The target is a DUF4296 domain-containing protein from Fulvivirga.

Target sequence: MKIFKIFLLSWILVGCSKGNEVPEDIVAKDKLVPLMLDIYLAEVKLSNLKIVRDTAVSIFETYEGYLFEKHNIDREQYMKSMTYYYDHTEELELIYEALLDTLTVRETKLKAIEDAKMAKRDSLKKRK

Starting nanobody, numbered sequentially along the chain: EVQLVESGGGLVQAGGSLRLSCVASGIKQPLEFMAWYRQPPGNERDWVATIVGPRLFYADSVKGRFTVSRDNAKNTLYLQMNSLEPEDTATYYCWDIVEEIWGQGTLVTVSS

The predicted pose of the binder on its target:
């Protein structure tokens, strides 16, 4: 009876401990991914602006600093965290999966907004 | 729901000054990452200036003549244009880089 209960508890605890066990001074994946996404999107947006390279680099560096403040993440801690995850490929894979999932949700949401606009336009055409 | 409306364009003689306004509606955050662009008649859109937090960046062609400022209480971005030249003739647009939205533009015509 007592041994059987201990095994059940061990099974439940193992199942609940996935995904967030990182050293204390490492940024958790759930906090890191939103910052990484914003940095990526900023880089893409700036590359499309046709600004001379040196000016674009200065703008990006300034905006990147704003993104660190916005997400309340220290730049040194971010660099340390990226080094940590780079050395832990299973954790790094989870980060990239979360990034891809977030980008997919954004694409799906944008498509739904565009489809709703088309449906409204088609409804207006039927009235005439 | 987020909209940008430029105003303050018009006809001005060379050497004159003009102040453009860009009023943002539906935004609940300060205007932290904004840009001014201009499109000369029959040409592509050119970068004019960018504001990122307290920092300002200008295209070489307007540096020293144009000044960007903002009033966060009014959700308004300004472009002060001094020593205007005929080459500054364009439709001026503000752009919220974060929201990826453009205003409708305001026409500036500089006569010689």
């Amino acid at each position: 009876m007592k041994i059987f209960k201990i095994f059940l508890l061990s099974w439940i605890l193992v199942g609940c401990s996935k995904g967030n066990e990182v050293p204390e001074d490492i940024v958790a994946k759930d906090k890191l991914v939103p910052l990484m996404l914003d940095i990526y999107l900023a880089e893409v947006k700036l590359s499309n602006l046709k600004i001379v390279r040196d000016t674009a680099v200065s703008i990006f560096e300034t905006y990147e600093g704003y993104l660190f403040e916005k997400h309340n993440i220290d730049r040194e801690q971010y660099m340390k965290s990226m080094t940590y995850y780079y050395d832990h490929t299973e954790e790094l894979e989870l980060i990239y999966e979360a990034l891809l999932d977030t980008l997919t949700v954004r694409e799906t949401k944008l498509k739904a907004i565009e489809d709703a606009k088309m449906a409204k336009r088609d409804s207006l055409k039927k009235r005439k | 729901e987020v909209q940008l409306v430029e105003s303050g364009g018009g006809l001005v003689q060379a050497g004159g000054s003009l102040r453009l306004s860009c009023v943002a509606s539906g935004i609940k955050q300060p205007l932290e990452f904004m840009a001014w662009y201009r499109q000369p008649p029959g040409n592509e859109r050119d970068w004019v200036a960018t504001i990122v937090g307290p920092r300002l960046f200008y295209a070489d062609s307007v540096k020293g003549r144009f000044t960007v400022s903002r009033d966060n209480a009014k959700n308004t971005l300004y472009l002060q244009m001094n020593s205007l030249e005929p080459e500054d003739t364009a439709t001026y647009y503000c752009w919220d880089i974060v929201e990826e939205i453009w205003g409708q533009g305001t026409l500036v015509t500089v006569s010689s």

All structures and binding effects described here are computed predictions, not measurements.

The first variant, I97Q, is predicted to bind more weakly than the starting nanobody, which serves as the initial reference. Ile97, in the binder's CDR3, rests against target Lys45 and hydrogen-bonds to it through the backbone. With glutamine, the complex cannot be modelled reliably. A polar amide may be a poor replacement for hydrocarbon beside the lysine's aliphatic stem.

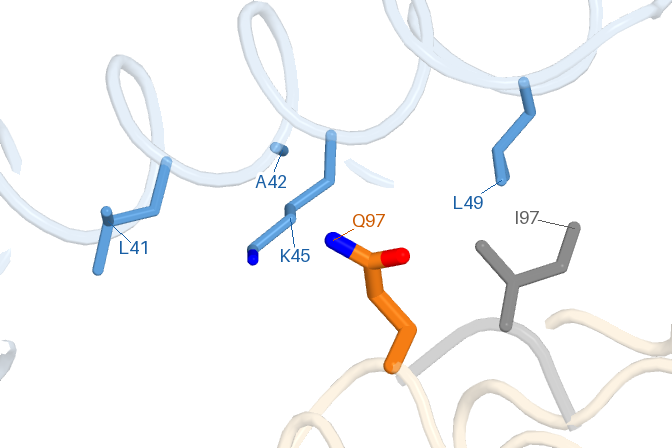
I97Q beside target Ala42, Lys45 and Leu49, with the old side chain gray, the new one orange and the target's residues blue. Here and below, any dashes link polar atoms that lie close in one sampled model; a bond that most other predictions lack is treated as absent in the text.

The predicted outcome of T50K is a large loss of binding to the target. Thr50, in the binder's CDR2, touches target Ile59, and the lysine variant finds no dependable placement. A long, charged side chain probably cannot be accommodated against this nonpolar neighbor.

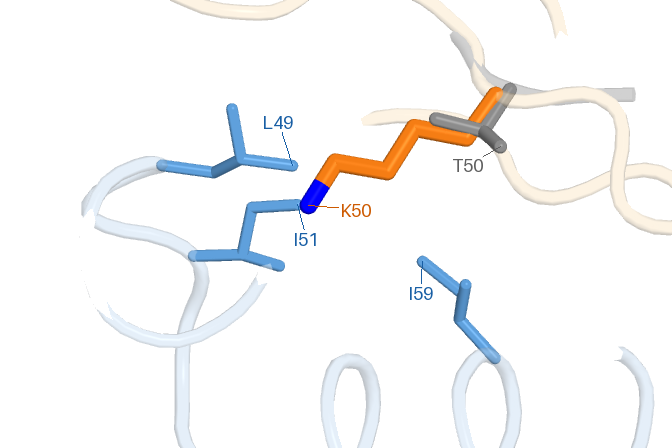
T50K laid onto the reference pose, near target Leu49, Ile51 and Ile59.

The V52L mutant should bind the target less avidly than the reference. The binder's Val52, also in CDR2, nestles against Thr62 and Tyr63 on a target helix. Leucine keeps the nonpolar character but reaches farther, and its binding mode is uncertain, suggesting a problem of size or shape.

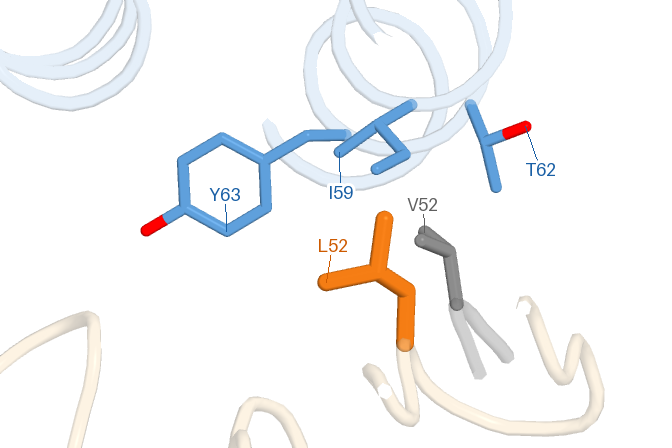
V52L with target Ile59, Thr62 and Tyr63.

V52I, for its part, is expected to weaken the interaction. Isoleucine retains valine's branch at the beta carbon and adds just one methylene, yet it too yields no convincing complex. Taken together, the two variants suggest that valine already fills the space against target Thr62 and Tyr63.

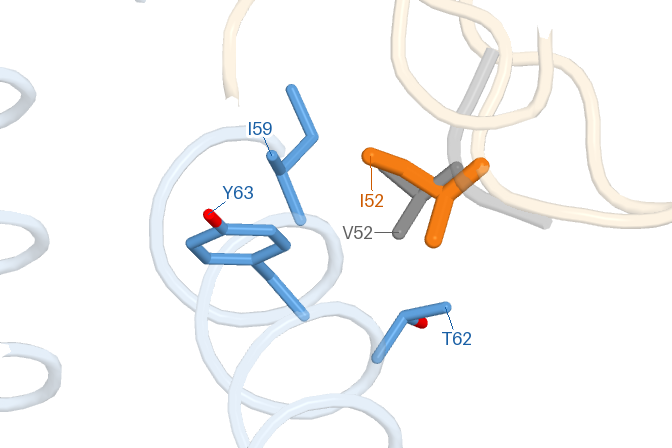
V52I with target Ile59, Thr62 and Tyr63.

Set against the reference, I97L is predicted to be stronger. The binder's Leu97 keeps isoleucine's backbone hydrogen bond and side-chain contact with target Lys45, and also reaches Leu46 and Tyr63. Elsewhere, binder Pro54 comes to touch target Tyr66. The two side chains are isomers, so the likely advantage is shape: branching one carbon farther out delivers the methyl groups to a nonpolar patch. This variant becomes the reference.

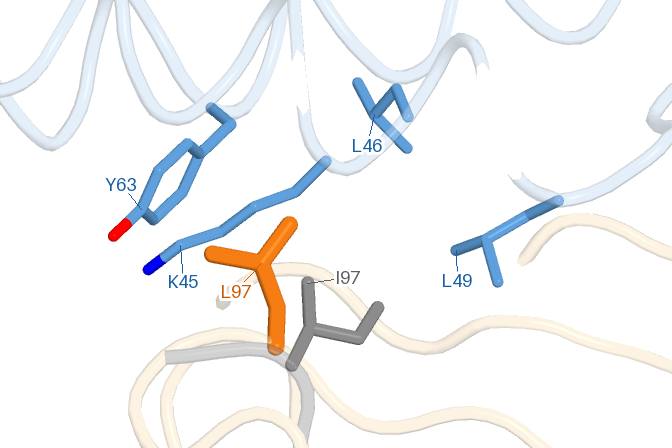
I97L among target Lys45, Leu46, Leu49 and Tyr63.

The computed outcome of F57H is a steep loss of binding. In the reference, Phe57 of the binder's CDR2 lies across target Ser58 and Ile59. Histidine offers a smaller, more polar ring that presumably covers the isoleucine less well, and no reliable arrangement of the two proteins emerges.

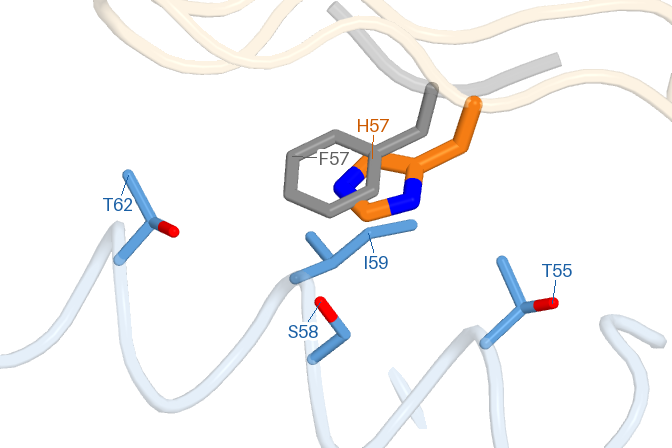
F57H alongside target Thr55, Ser58, Ile59 and Thr62.

The F57G mutant should bind far less avidly than the reference. Glycine removes the ring that covered target Ser58 and Ile59 and makes the binder's backbone more flexible. The complex is again poorly defined, consistent with a need for a substantial side chain here.

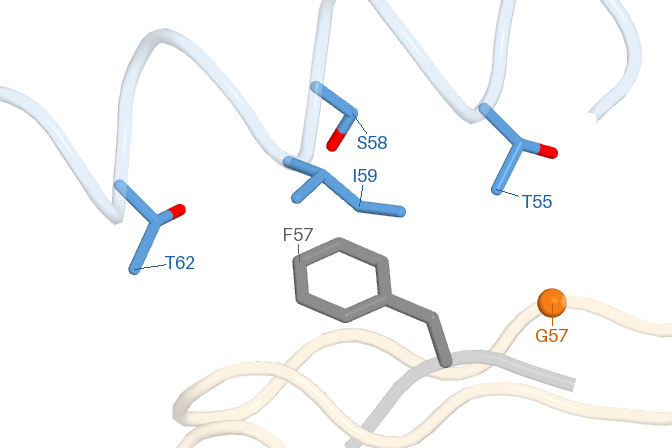
F57G alongside target Thr55, Ser58, Ile59 and Thr62.

What T50I does, by prediction, is weaken the interaction. The binder's Ile50 touches target Ile59 just as threonine did, but the nanobody shifts. Its Phe33, in CDR1, leaves target Leu46, Ile59 and Tyr63 and meets Tyr66 instead. Pairing two isoleucines is chemically reasonable, but the extra bulk seems to displace better contacts nearby. Both substitutions at position 50 thus point to limited room.

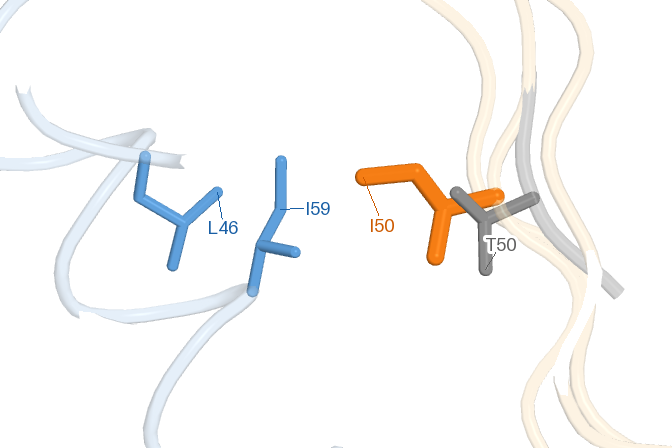
T50I near target Leu46 and Ile59, with the reference binder laid onto the new pose.

F33L/P54G/F57R compares with the reference as much weaker in predicted binding. It alters three binder residues: Phe33, which lay against target Leu46, Ile59 and Tyr63; Pro54, which touched Tyr66; and Phe57, which covered Ser58 and Ile59. No trustworthy pose remains. Trading the ring at 57 for a charge is a plausible cause, but a smaller residue at 33 and a looser CDR2 could also matter, and their effects cannot be separated.

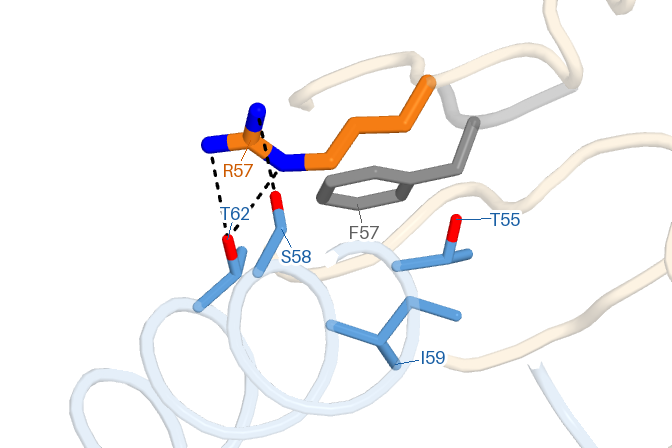
The F57R substitution of this variant, with target Thr55, Ser58, Ile59 and Thr62.

The expected result of L97D is a loss of binding. The binder's Asp97 keeps the backbone hydrogen bond and contact with target Lys45, adds a salt bridge to it, and hydrogen-bonds to Tyr63. It gives up leucine's nonpolar contacts with Leu46 and Tyr63, however. The new polar bonds apparently do not repay that loss and the cost of stripping water from a carboxylate.

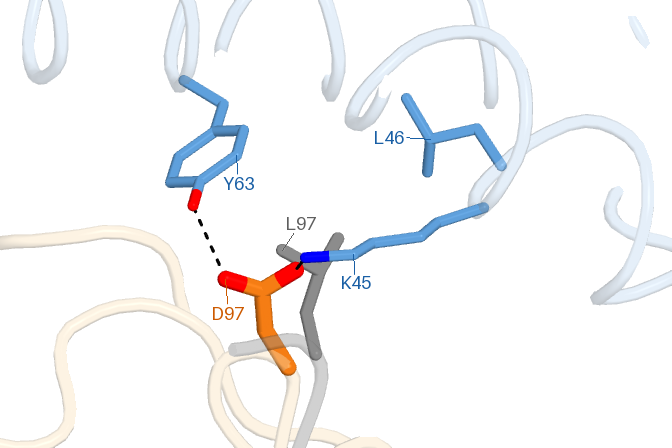
L97D with target Lys45, Leu46 and Tyr63.

The L31H mutant should bind the target more avidly than the reference. Neither leucine nor histidine at this CDR1 position touches the target consistently, and the binder's Pro54 loses its contact with target Tyr66. The contacts do not explain the gain, though an indirect effect on the loop's conformation is possible. His31 joins Leu97 in the new reference.

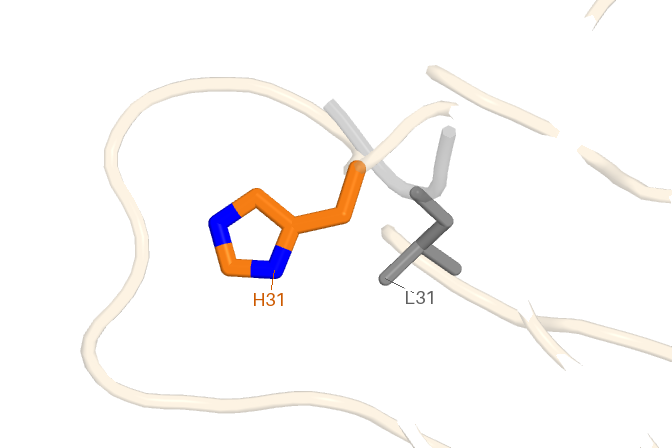
L31H, with no target residue close enough to be drawn.

L97A is modelled as weakening the interaction. In the current reference, the binder's Leu97 leans on target Lys45 and Tyr63. Alanine preserves the backbone hydrogen bond to Lys45, but its methyl group reaches neither residue. The side chain therefore appears to contribute something that the backbone bond alone cannot supply.

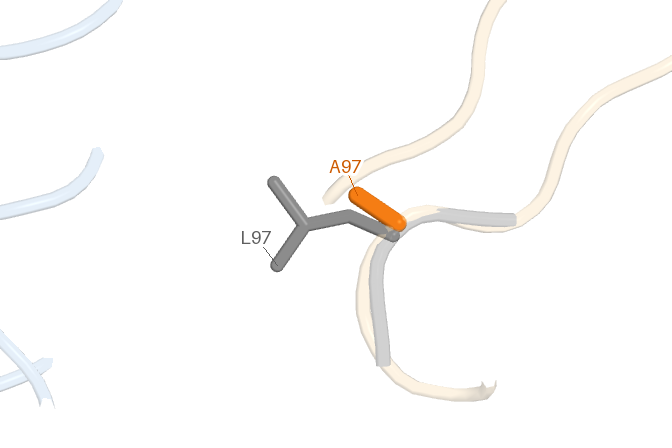
L97A with the reference binder laid onto the new pose and no target residue near enough to be shown.

E100I versus the reference: much weaker, according to the prediction. Glu100, in the binder's CDR3, lies against target Lys45 and, in this reference, forms a salt bridge with Arg106. Isoleucine leaves the docking uncertain. A branched hydrocarbon is probably ill suited to a site flanked by positive charges, where an acid is at home.

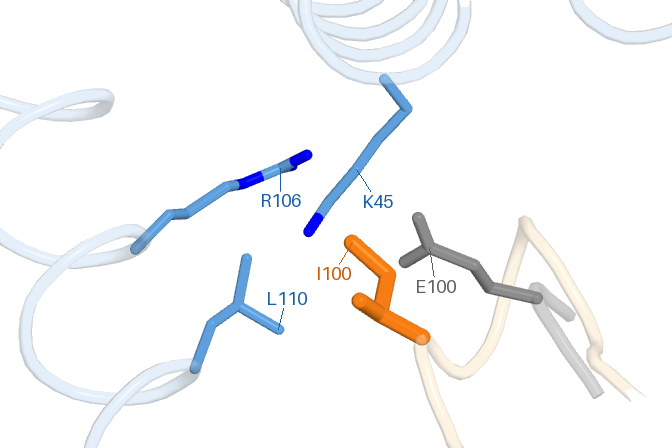
E100I near target Lys45, Arg106 and Leu110.

The predicted consequence of L97R is a large loss of binding. Where the binder's leucine met target Lys45 and Tyr63, arginine would put a long, positively charged side chain next to the lysine. Repulsion and crowding may both contribute, but the complex is too ill-defined to tell.

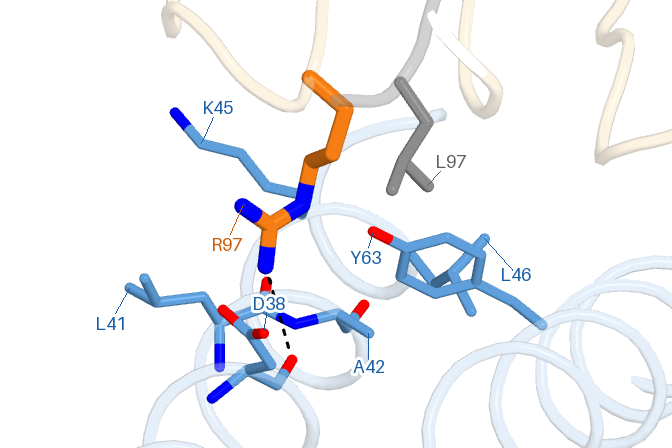
L97R amid target Asp38, Ala42, Lys45, Leu46 and Tyr63.

The F33L/F57Y/E100D mutant should bind more avidly than the reference. The binder's Leu33 keeps phenylalanine's contacts with target Leu46 and Tyr63 but lets go of Ile59. Tyr57 still covers target Thr55, Ser58 and Ile59, and adds a hydrogen bond to Thr62. Asp100 stays against target Lys45 without the salt bridge to Arg106, so that bridge seems dispensable, at least when the acid is retained.

Around these sites, binder Glu32 gains contact with target Tyr63, Trp95 with Leu46 and Trp102 with Leu49, while binder Leu97 loses its side-chain contact with Lys45. The interface appears to settle into a better nonpolar fit, although no single substitution can be given the credit. All three are carried into the new reference.

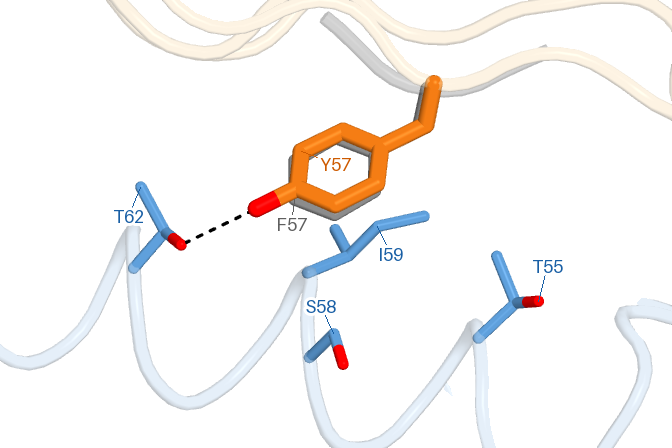
The F57Y substitution of this variant, with target Thr55, Ser58, Ile59 and Thr62.

Taken together, L33Y/R55H/Y57F is expected to weaken the interaction. The binder's Tyr33 keeps target Leu46 and Tyr63 and regains Ile59, while His55 in CDR2 touches Thr62 as arginine did. Phe57 lies on Ser58, Ile59 and Thr62, but loses Thr55 and the hydrogen bond. Binder Trp47 picks up target Ile59 and Leu97 returns to Lys45, whereas Glu32 parts from Tyr63. The missing hydroxyl at 57 or the renewed bulk at 33 could be responsible, but neither is tested alone.

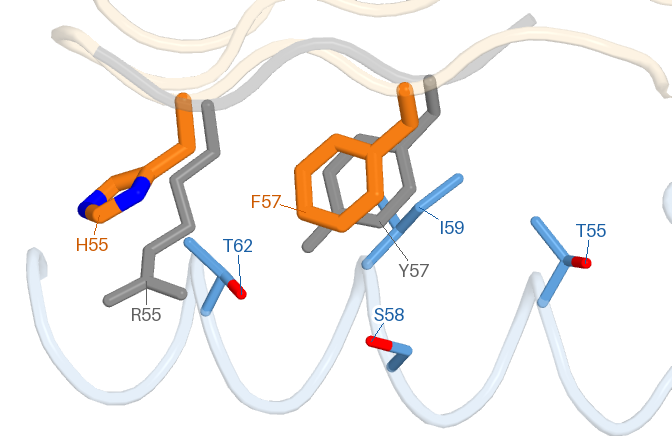
Y57F and R55H with target Thr55, Ser58, Ile59 and Thr62.

Relative to the reference, L97T is predicted to be far weaker. The binder's Thr97 keeps the backbone hydrogen bond and touches target Lys45, but falls short of Leu46 and Tyr63. Binder Glu32, Trp95 and Trp102 also lose their respective contacts with target Tyr63, Leu46 and Leu49. A new salt bridge from binder Asp46 to target Lys50 and a hydrogen bond from binder Tyr57 to target Ser58 do not compensate. As with aspartate, added polar bonds seem a poor exchange for nonpolar fit.

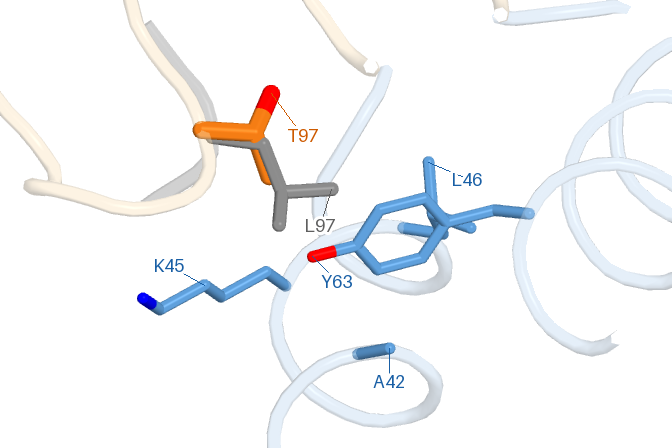
L97T with target Ala42, Lys45, Leu46 and Tyr63.

The computed outcome of L33I is a large loss of binding. The binder's Ile33 retains leucine's contact with target Tyr63 but not with Leu46. The change spreads: binder Trp95 loses target Leu46, Trp102 loses Leu49, and Val98 loses its backbone hydrogen bond to Lys45, although Leu97 regains contact with that lysine. Branching next to the backbone probably disturbs how CDR1 and CDR3 sit together on the target.

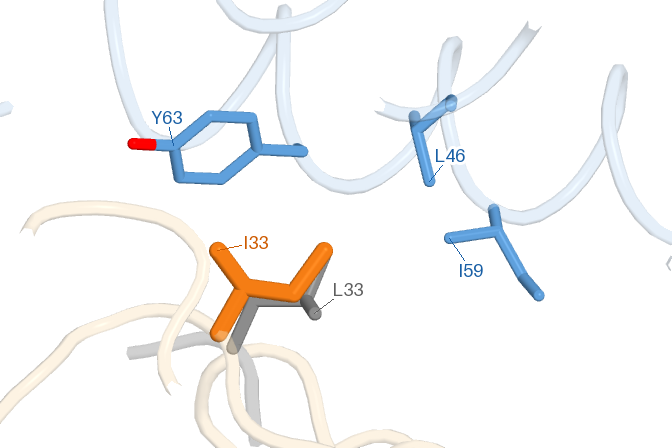
L33I with target Leu46, Ile59 and Tyr63.

The best design is therefore L31H/F33L/F57Y/I97L/E100D. It is predicted to bind far better than the starting nanobody, and its interface is modelled with moderate confidence.

Final sequence: EVQLVESGGGLVQAGGSLRLSCVASGIKQPHELMAWYRQPPGNERDWVATIVGPRLYYADSVKGRFTVSRDNAKNTLYLQMNSLEPEDTATYYCWDLVEDIWGQGTLVTVSS

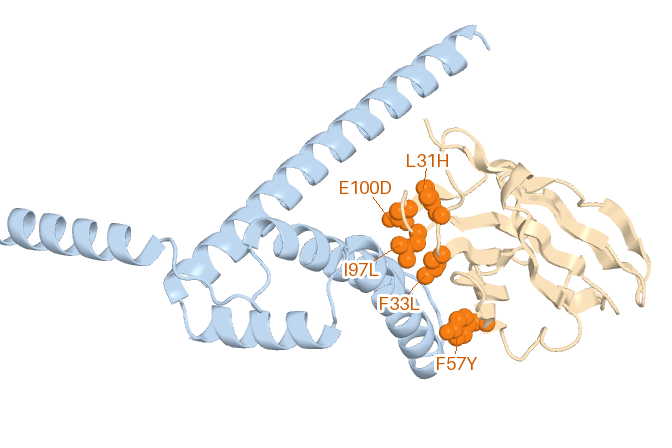
The final complex, with the target pale blue, the binder pale orange and the side chains that differ from the start shown as orange spheres.

The predictions favor a binder that fits closely over the target's Leu46, Leu49, Ile59 and Tyr63. Leucine is preferred at binder position 97 and, in the final setting, at 33; both reach target Leu46 and Tyr63, and isoleucine does worse at either site. Position 57 favors a large aromatic ring over target Ser58 and Ile59, with tyrosine able to bond to Thr62. Positions 50 and 52 favor the compact threonine and valine. Beside target Lys45, the preferred arrangement is an acid at binder position 100 and backbone hydrogen bonds from 97 and 98. His31 is favored for reasons the contacts leave open.

The binder's Tyr37, Trp47, Trp95 and Trp102 extend the nonpolar surface, and its Glu44 pairs with target Lys50, though none of these was varied. The predictions argue against extra bulk at binder positions 50 and 52, histidine or glycine at 57, isoleucine at 100, and short, polar or charged side chains at 97, even when they bring a new salt bridge.